# Minibinder variants against a Prunus C2 domain-containing protein

The starting design is a 63-residue helical minibinder directed at a C2 domain-containing protein from Prunus. How it sits is uncertain, since modeling gives it no reliable placement on the target.

Target sequence: MVAGTLEVTLVEARSLKNMDFIVKMNPYVVIQYGNQKHTSTIAKGQGTKPVWNEKFRFDVEYPDGENHKYMLLFHIMDTQKLLDHDVFIGESKMYVKDVIASGTEKGKAELGIAKYRVVLQDKTFAGEISVALAFTLNS

Starting binder sequence: QDYEGLTGEEFQYEKLLALHYYLNALDKPLELSSPGLAEAIRRHAREDYEWFERNEEKFRGRQ

A model of the two together, with the target as the first chain:
């Protein structure tokens, strides 16, 4: 069993669905790996094309004894002043076992910025997010 | 697979997520830092999606 750090760079999103379309959305992203959670800042008033450019770090063990399937989840939310709750506007997930395994073997591994499709349960497409990943073994 | 507890509706949602991850893996081979890593990601994404296709009947209507 070895330990490392998975760094997630959340760059931006585009073509997000605005369910109410009267007011520009204020998107933010909750990023989850197992029981670890990070929340981005709110892209106030940026609507369907938010930009964050934020980095988040997750502690990783390999092999993973908790078996949450090496899944990185992105829950995209909209916070609006007129509602008493935030609105879910889409989800994307990534299987990160391969990048972790490669970085364990070689000391590090990277996936450059790529676009990942965002979905809603009743739709096949609800926009996309741009994300980069880097895994580094701890020294 | 750790999916055995899914309802039919949950299965369809997980299948949708697996499909879009596989499509992303196909669309972005040039943006990865290593060709061998890209191939591993694509292979595992394809296998995960194909598991959902093979098992769809088992979960249909399941409550």
């Amino acid at each position: 069993m070895v330990a490392g750090t998975l760094e997630v760079t959340l760059v931006e999103a585009r073509s997000l669905k605005n369910m109410d379309f009267i007011v520009k959305m204020n998107p933010y992203v909750v990023i989850q790996y197992g029981n670890q959670k990070h929340t981005s800042t709110i892209a106030k008033g940026q609507g369907t094309k938010p930009v964050w450019n934020e980095k988040f770090r997750f502690d990783v063990e390999y092999p993973d004894g908790e078996n949450h399937k090496y899944m990185l989840l992105f829950h995209i939310m909209d916070t609006q002043k007129l509602l008493d709750h935030d609105v879910f506007i889409g989800e994307s997930k990534m299987y990160v076992k391969d990048v972790i395994a490669s970085g364990t073997e070689k000391g590090k591994a990277e996936l450059g910025i790529a676009k990942y499709r965002v979905v809603l349960q009743d739709k096949t497409f609800a926009g996309e997010i741009s994300v980069a990943l880097a895994f580094t073994l701890n020294s | 697979q750790d999916y055995e507890g899914l309802t039919g509706e949950e299965f369809q949602y997980e299948k949708l997520l697996a499909l879009h991850y596989y499509l992303n893996a196909l669309d972005k081979p040039l943006e990865l830092s290593s060709p061998g890593l890209a191939e591993a990601i694509r292979r595992h994404a394809r296998e995960d999606y194909e598991w959902f296709e093979r098992n769809e009947e088992k979960f249909r209507g399941r409550q």

All structures and binding effects here are computed, and none has been tested by experiment. Every mutation is in the binder, and each mutant is built from and compared with the current lead, initially the starting design.

## Aspartate 48 to glutamate

Predicted binding improves when aspartate 48, in helix 2, becomes glutamate. The binder now takes a defined position, with Glu48 forming a salt bridge to target Lys69 and resting against Tyr95. The extra methylene probably lets the carboxylate reach the lysine. This mutant becomes the current lead.

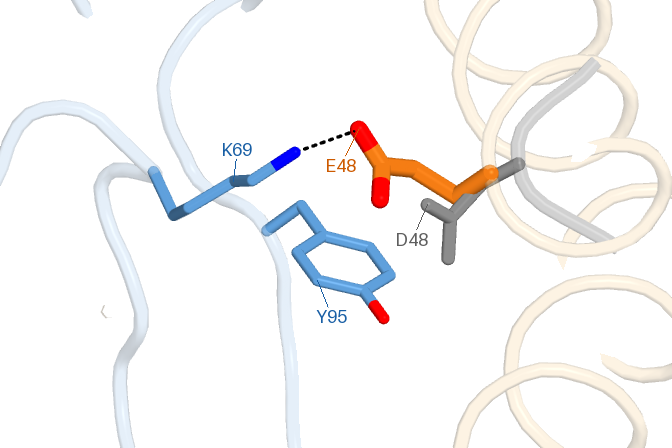
Aspartate 48 (gray) to glutamate (orange), with target Lys69 and Tyr95 in blue. The close-ups each come from a single predicted structure, whose polar contacts are dashed; the text goes by what most predictions agree on, which may be fewer bonds.

## Histidine 44 to asparagine

Changing histidine 44 to asparagine reduces predicted binding. In the lead, this helix 2 histidine lies against target Tyr95 and Asp98 and hydrogen-bonds to the aspartate. The mutant cannot be placed reliably, suggesting that a shorter amide is a poor substitute for the ring. His44 stays.

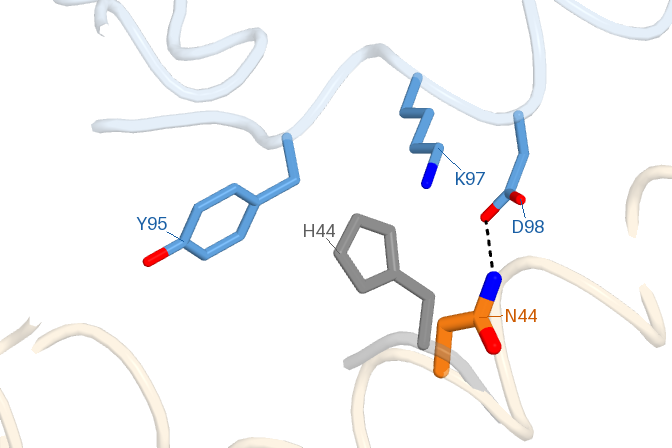
Histidine 44 to asparagine, with target Tyr95, Lys97 and Asp98.

## Isoleucine 41 to glycine

Predicted affinity falls sharply with isoleucine 41 to glycine. Ile41 contacts target Asp98 and Leu111 from helix 2, and without it the docking is uncertain. Glycine removes the hydrophobic side chain and tends to loosen helices, either of which could explain the loss. The lead keeps Ile41.

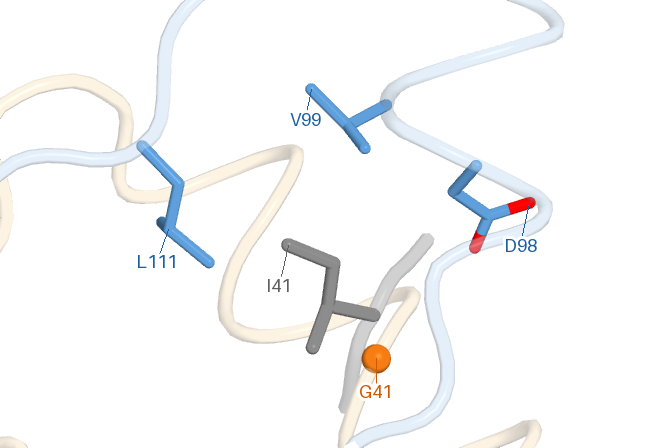
Isoleucine 41 to glycine, with target Asp98, Val99 and Leu111.

## Leucine 37 to valine

Leucine 37 to valine is predicted to destabilize the complex greatly. Leu37, also in helix 2, fits against target Asp98, Ser102 and Leu111, whereas the mutant has no settled placement. Valine is hydrophobic too, but may be too short or too unfavorable in a helix. It is dropped.

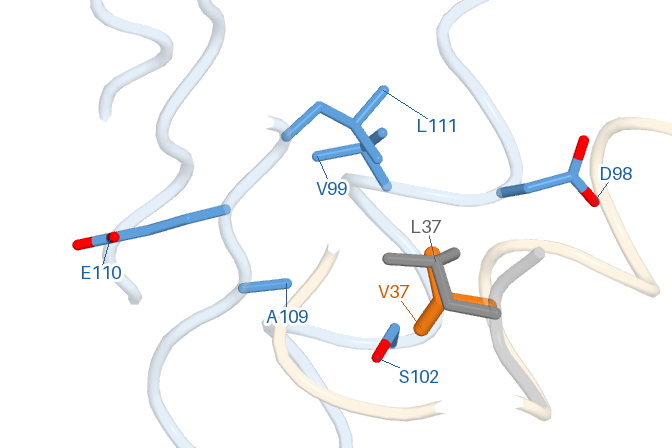
Leucine 37 to valine, overlaid on the lead's pose near target Asp98, Ser102 and Leu111.

## Leucine 17 to histidine, tyrosine 21 to lysine, asparagine 24 to phenylalanine

This helix 1 triple mutant is far inferior by the score. In the lead, Leu17 touches target Glu91, Lys93 and Val119, Tyr21 covers target Met94 and Tyr95 and bonds to the latter's backbone, and Asn24 meets target Tyr116. The mutant loses its defined position. More polar groups at 17 and 21 or added bulk at 24 could be responsible, but their effects cannot be separated. None is kept.

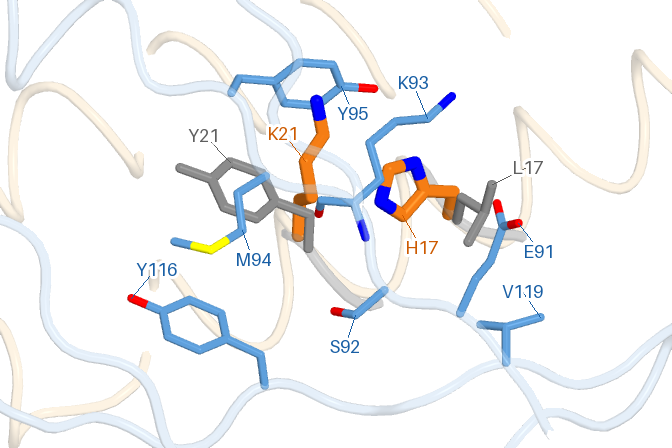
Tyrosine 21 to lysine and leucine 17 to histidine, overlaid on the lead's pose near target Lys93, Met94, Tyr95 and Val119.

## Histidine 20 to alanine

With histidine 20 to alanine, predicted affinity rises markedly. His20, in helix 1, contacts target Arg117, Val119 and Thr124 and hydrogen-bonds to the Thr124 backbone. Ala20 touches only target Phe125.

Elsewhere, binder Tyr3 gains a hydrogen bond to target Lys93, and target Lys123 gains a salt bridge from binder Glu9 and a contact from Gln12, while binder Tyr13 leaves target Gln121. The smaller side chain may let the helix seat better, outweighing the lost contacts. This mutant becomes the current lead.

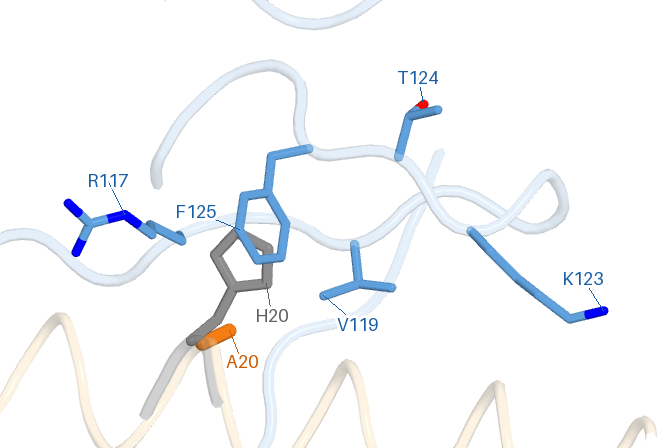
Histidine 20 to alanine, with target Arg117, Val119, Thr124 and Phe125.

## Tyrosine 21 to phenylalanine

Predicted binding is greatly reduced by tyrosine 21 to phenylalanine. The ring still lies on target Met94 and Tyr95, but the hydrogen bond to the Tyr95 backbone disappears with the hydroxyl. Binder Tyr3 also loses target Lys69 and Lys93, and binder Leu37 loses target Leu111. The hydroxyl thus appears to align the wider interface, and Tyr21 stays.

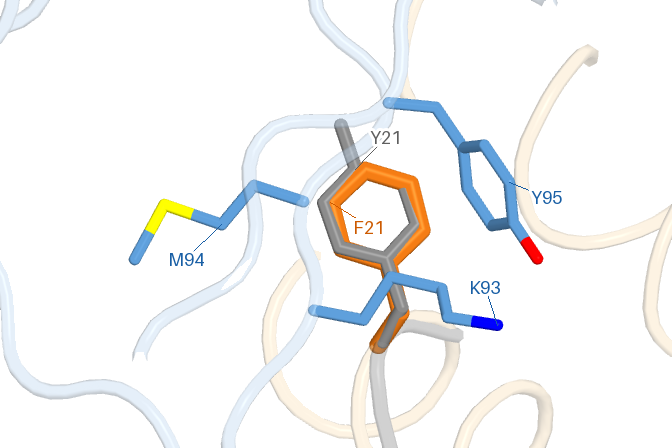
Tyrosine 21 to phenylalanine, with target Lys93, Met94 and Tyr95.

## Leucine 16 to alanine, asparagine 24 to serine, leucine 32 to threonine

Together these mutations are predicted to destabilize the complex strongly. Leu16, in helix 1, nestles among target Val119, Lys123, Thr124 and Phe125, while Ala16 makes no lasting contact. Ser24 trades the asparagine's hydrogen bonds to target Arg117 for bonds to Lys115 and Glu128, and loop residue Thr32 bonds to the target Glu110 backbone.

The binder shifts, breaking its Glu9 salt bridge to target Lys123. Losing the leucine's hydrophobic anchorage is a plausible cause, though it is not isolated here. The lead stands.

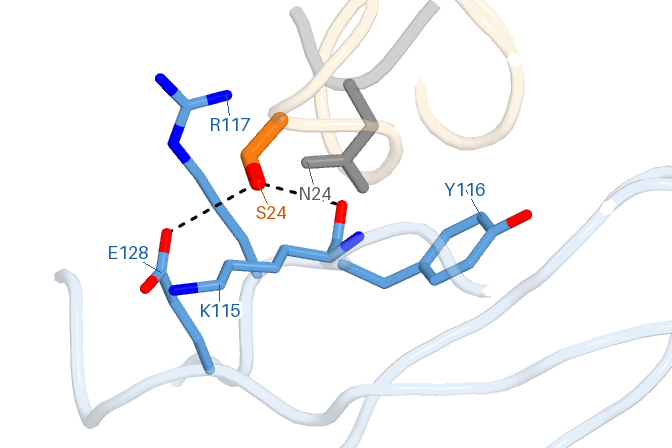
Asparagine 24 to serine, with target Lys115, Tyr116, Arg117 and Glu128.

## Lysine 28 to asparagine

Predicted affinity falls steeply when lysine 28 becomes asparagine. This loop lysine only grazes target Ala114 and Tyr116, and Asn28 finds no consistent partner. The binder shifts, bringing its Phe11 onto target Lys69 and Met71 while its Glu9 and Gln12 leave target Lys123. The local contacts do not explain so large an effect. The mutant is set aside.

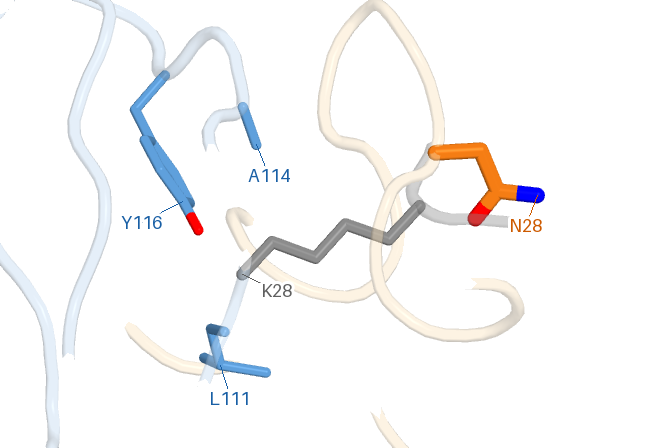
Lysine 28 to asparagine, with target Leu111, Ala114 and Tyr116.

## Tyrosine 21 to phenylalanine, histidine 44 to tyrosine, glutamate 48 to tryptophan

By the score, this combination is far inferior. The original residues all surround target Tyr95, and the mutant cannot be docked with confidence. It removes the hydroxyl that bonds to the target's Tyr95 backbone, the imidazole that bonds to its Asp98 and the charge that pairs with its Lys69. Aromatic bulk apparently cannot replace this polar network, so the lead is retained.

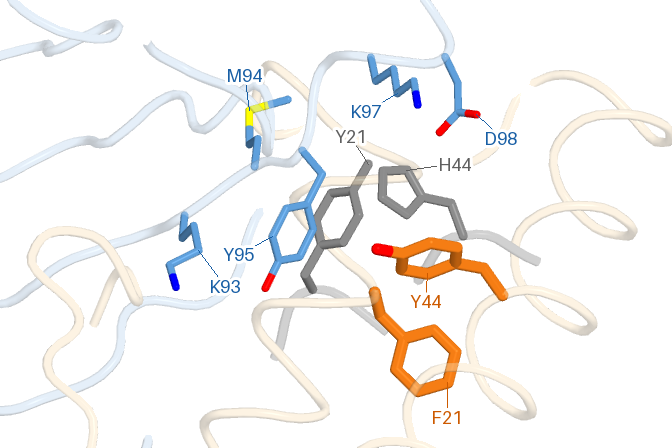
Tyrosine 21 to phenylalanine and histidine 44 to tyrosine, overlaid on the lead's pose near target Met94, Tyr95 and Asp98.

## Asparagine 24 to serine, lysine 28 to asparagine, leucine 32 to threonine

This set is predicted to stabilize the complex. Ser24 keeps the contact with target Tyr116 and the bond to the Arg117 backbone, but not the bond to its side chain. Asn28 rests on target Ala114 and hydrogen-bonds to the Lys115 backbone, while Thr32 only brushes target Glu110 and Leu111. Binder Leu30 takes over from Leu37 against target Leu111, and binder Ser33 reaches target Ala109.

Each mutation has appeared in a much poorer mutant, so the benefit seems to depend on context, perhaps through a better-fitting loop. All three enter the current lead.

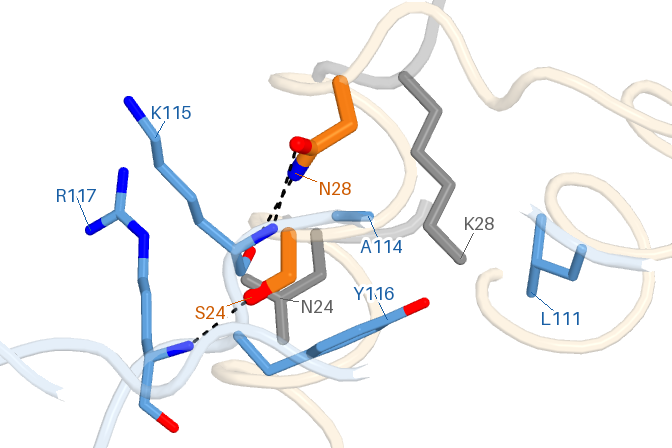
Asparagine 24 to serine and lysine 28 to asparagine, with target Ala114, Lys115, Tyr116 and Arg117.

## Alanine 18 to phenylalanine, tyrosine 21 to isoleucine, serine 24 to glutamate

These helix 1 mutations reduce predicted binding severely. Phe18 reaches target Met71 and Tyr95, and Glu24 forms a salt bridge with target Arg117. However, Ile21 touches only target Lys93, and binder positions 21, 24 and 28 all lose their hydrogen bonds to the target backbone. Those losses probably outweigh the gains, and the mutant is dropped.

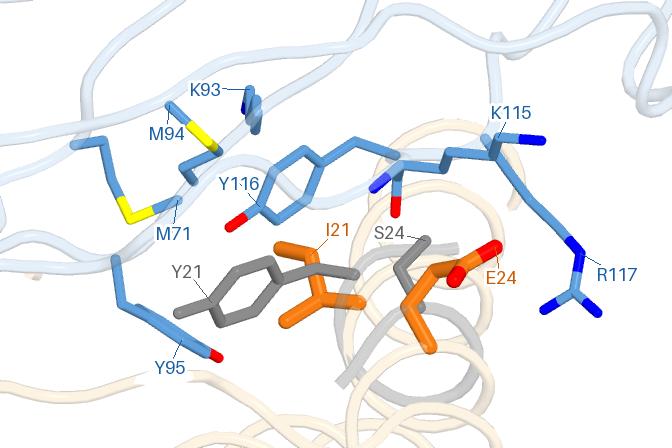
Tyrosine 21 to isoleucine and serine 24 to glutamate, with target Lys93, Tyr95, Tyr116 and Arg117.

## Alanine 18 to valine

Predicted binding is essentially unchanged by alanine 18 to valine. A glancing contact with target Tyr95 becomes a fuller one, but the extra nonpolar surface seems to add little. The lead keeps Ala18.

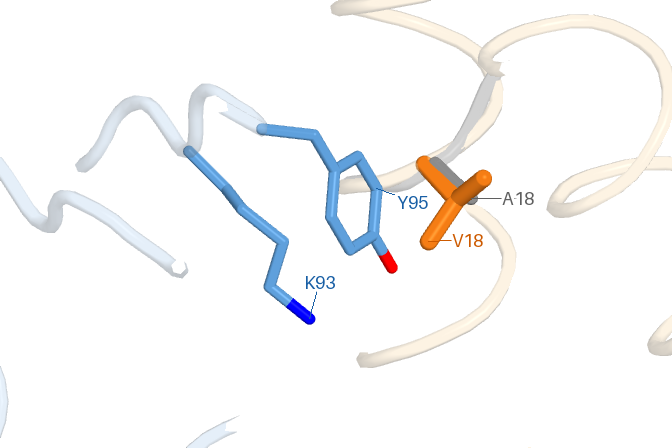
Alanine 18 to valine, with target Lys93 and Tyr95.

## Leucine 19 to isoleucine

Leucine 19 to isoleucine leaves predicted affinity about level. Either side chain reaches target Phe125 from helix 1, although binder Leu23 loses that ring in the mutant. The position appears to tolerate either branching pattern, and Leu19 stays.

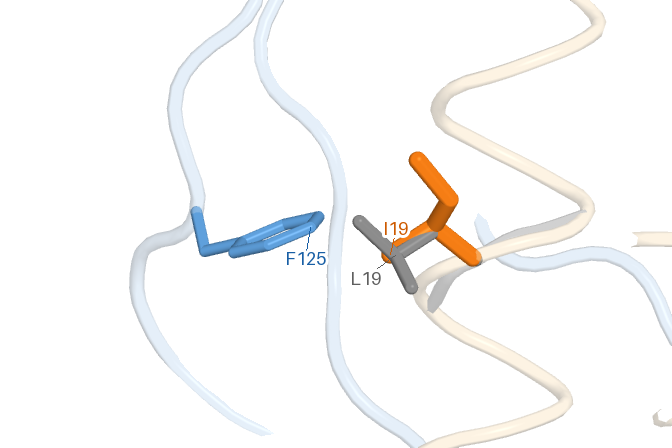
Leucine 19 to isoleucine, with target Phe125.

## Serine 24 to tyrosine

A large fall in predicted affinity follows serine 24 to tyrosine. Tyr24 leans on target Arg117 and hydrogen-bonds to Glu128, giving up the serine's contact with Tyr116 and bond to the Arg117 backbone. Binder Ser33 also loses its backbone pairing with target Glu110, though Thr32 gains a bond there. The bulky ring may push the binder's loop out of register. Ser24 is retained.

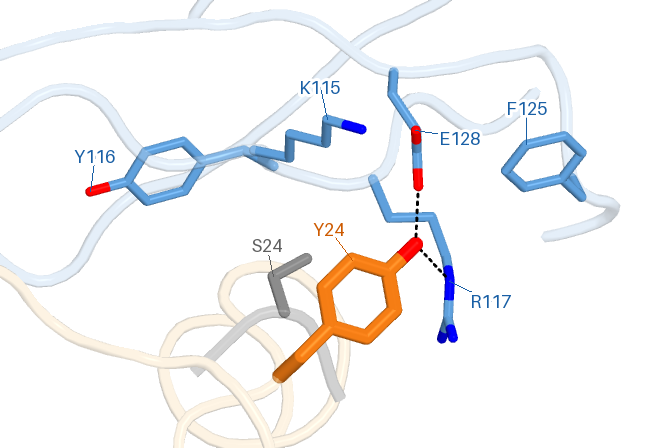
Serine 24 to tyrosine, with target Tyr116, Arg117 and Glu128.

## Leucine 16 to serine, serine 33 to arginine, alanine 40 to histidine

The score ranks this mutant far inferior to the lead. There, Leu16 sits by target Val119 and Phe125, loop residue Ser33 bonds to the target Glu110 backbone, and Ala40 in helix 2 abuts target Asp98. The mutant's placement is unresolved. Lost hydrophobic contact at 16 or crowding at 33 and 40 could each contribute, and none of the mutations is kept.

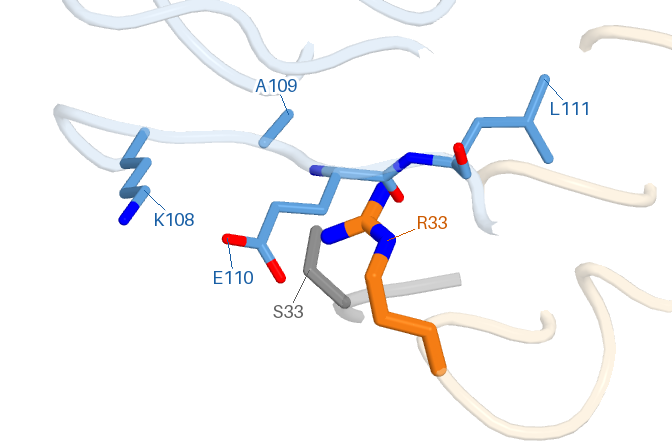
Serine 33 to arginine, overlaid on the lead's pose near target Lys108, Ala109, Glu110 and Leu111.

## The final design

The best design carries aspartate 48 to glutamate, histidine 20 to alanine, asparagine 24 to serine, lysine 28 to asparagine and leucine 32 to threonine. Its predicted binding is greatly improved over the start, and its interface is modeled with confidence.

Final binder sequence: QDYEGLTGEEFQYEKLLALAYYLSALDNPLETSSPGLAEAIRRHAREEYEWFERNEEKFRGRQ

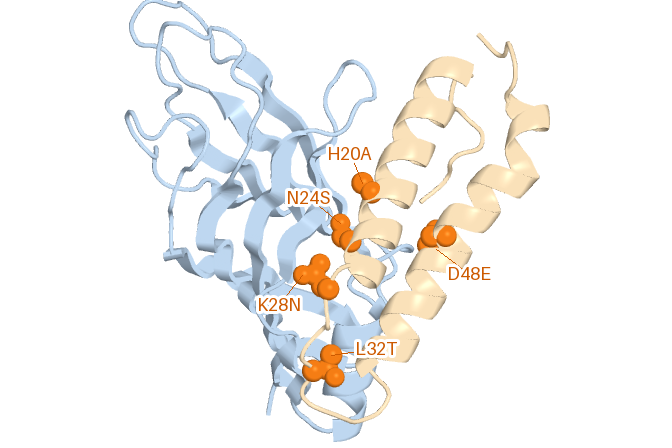
The final complex, with the target pale blue, the binder pale orange and side chains that differ from the start as orange spheres.

## What the predictions favor

On binder helix 1, the predictions favor tyrosine at 21, with its ring against target Met94 and Tyr95 and its hydroxyl bonded to the backbone. Alanine is preferred to histidine at 20. Leucines at 16 and 17 cover the surface around target Val119, though they are tested only in combined mutants. Binder positions 18 and 19 accept conservative hydrophobic changes without gain.

On helix 2, the models favor Leu37 and Ile41 for hydrophobic contact, His44 to bond with target Asp98, and Glu48 to reach target Lys69. From the end of helix 1 into the loop, compact polar residues at 24, 28 and 32 are favored as a set, with Ser24, Asn28 and Ser33 bonding to the target backbone.

The predictions argue against shortening the hydrophobic anchors, removing the Tyr21 hydroxyl, placing bulky residues at 24, or trading hydrogen bonds to the target backbone for new side-chain contacts.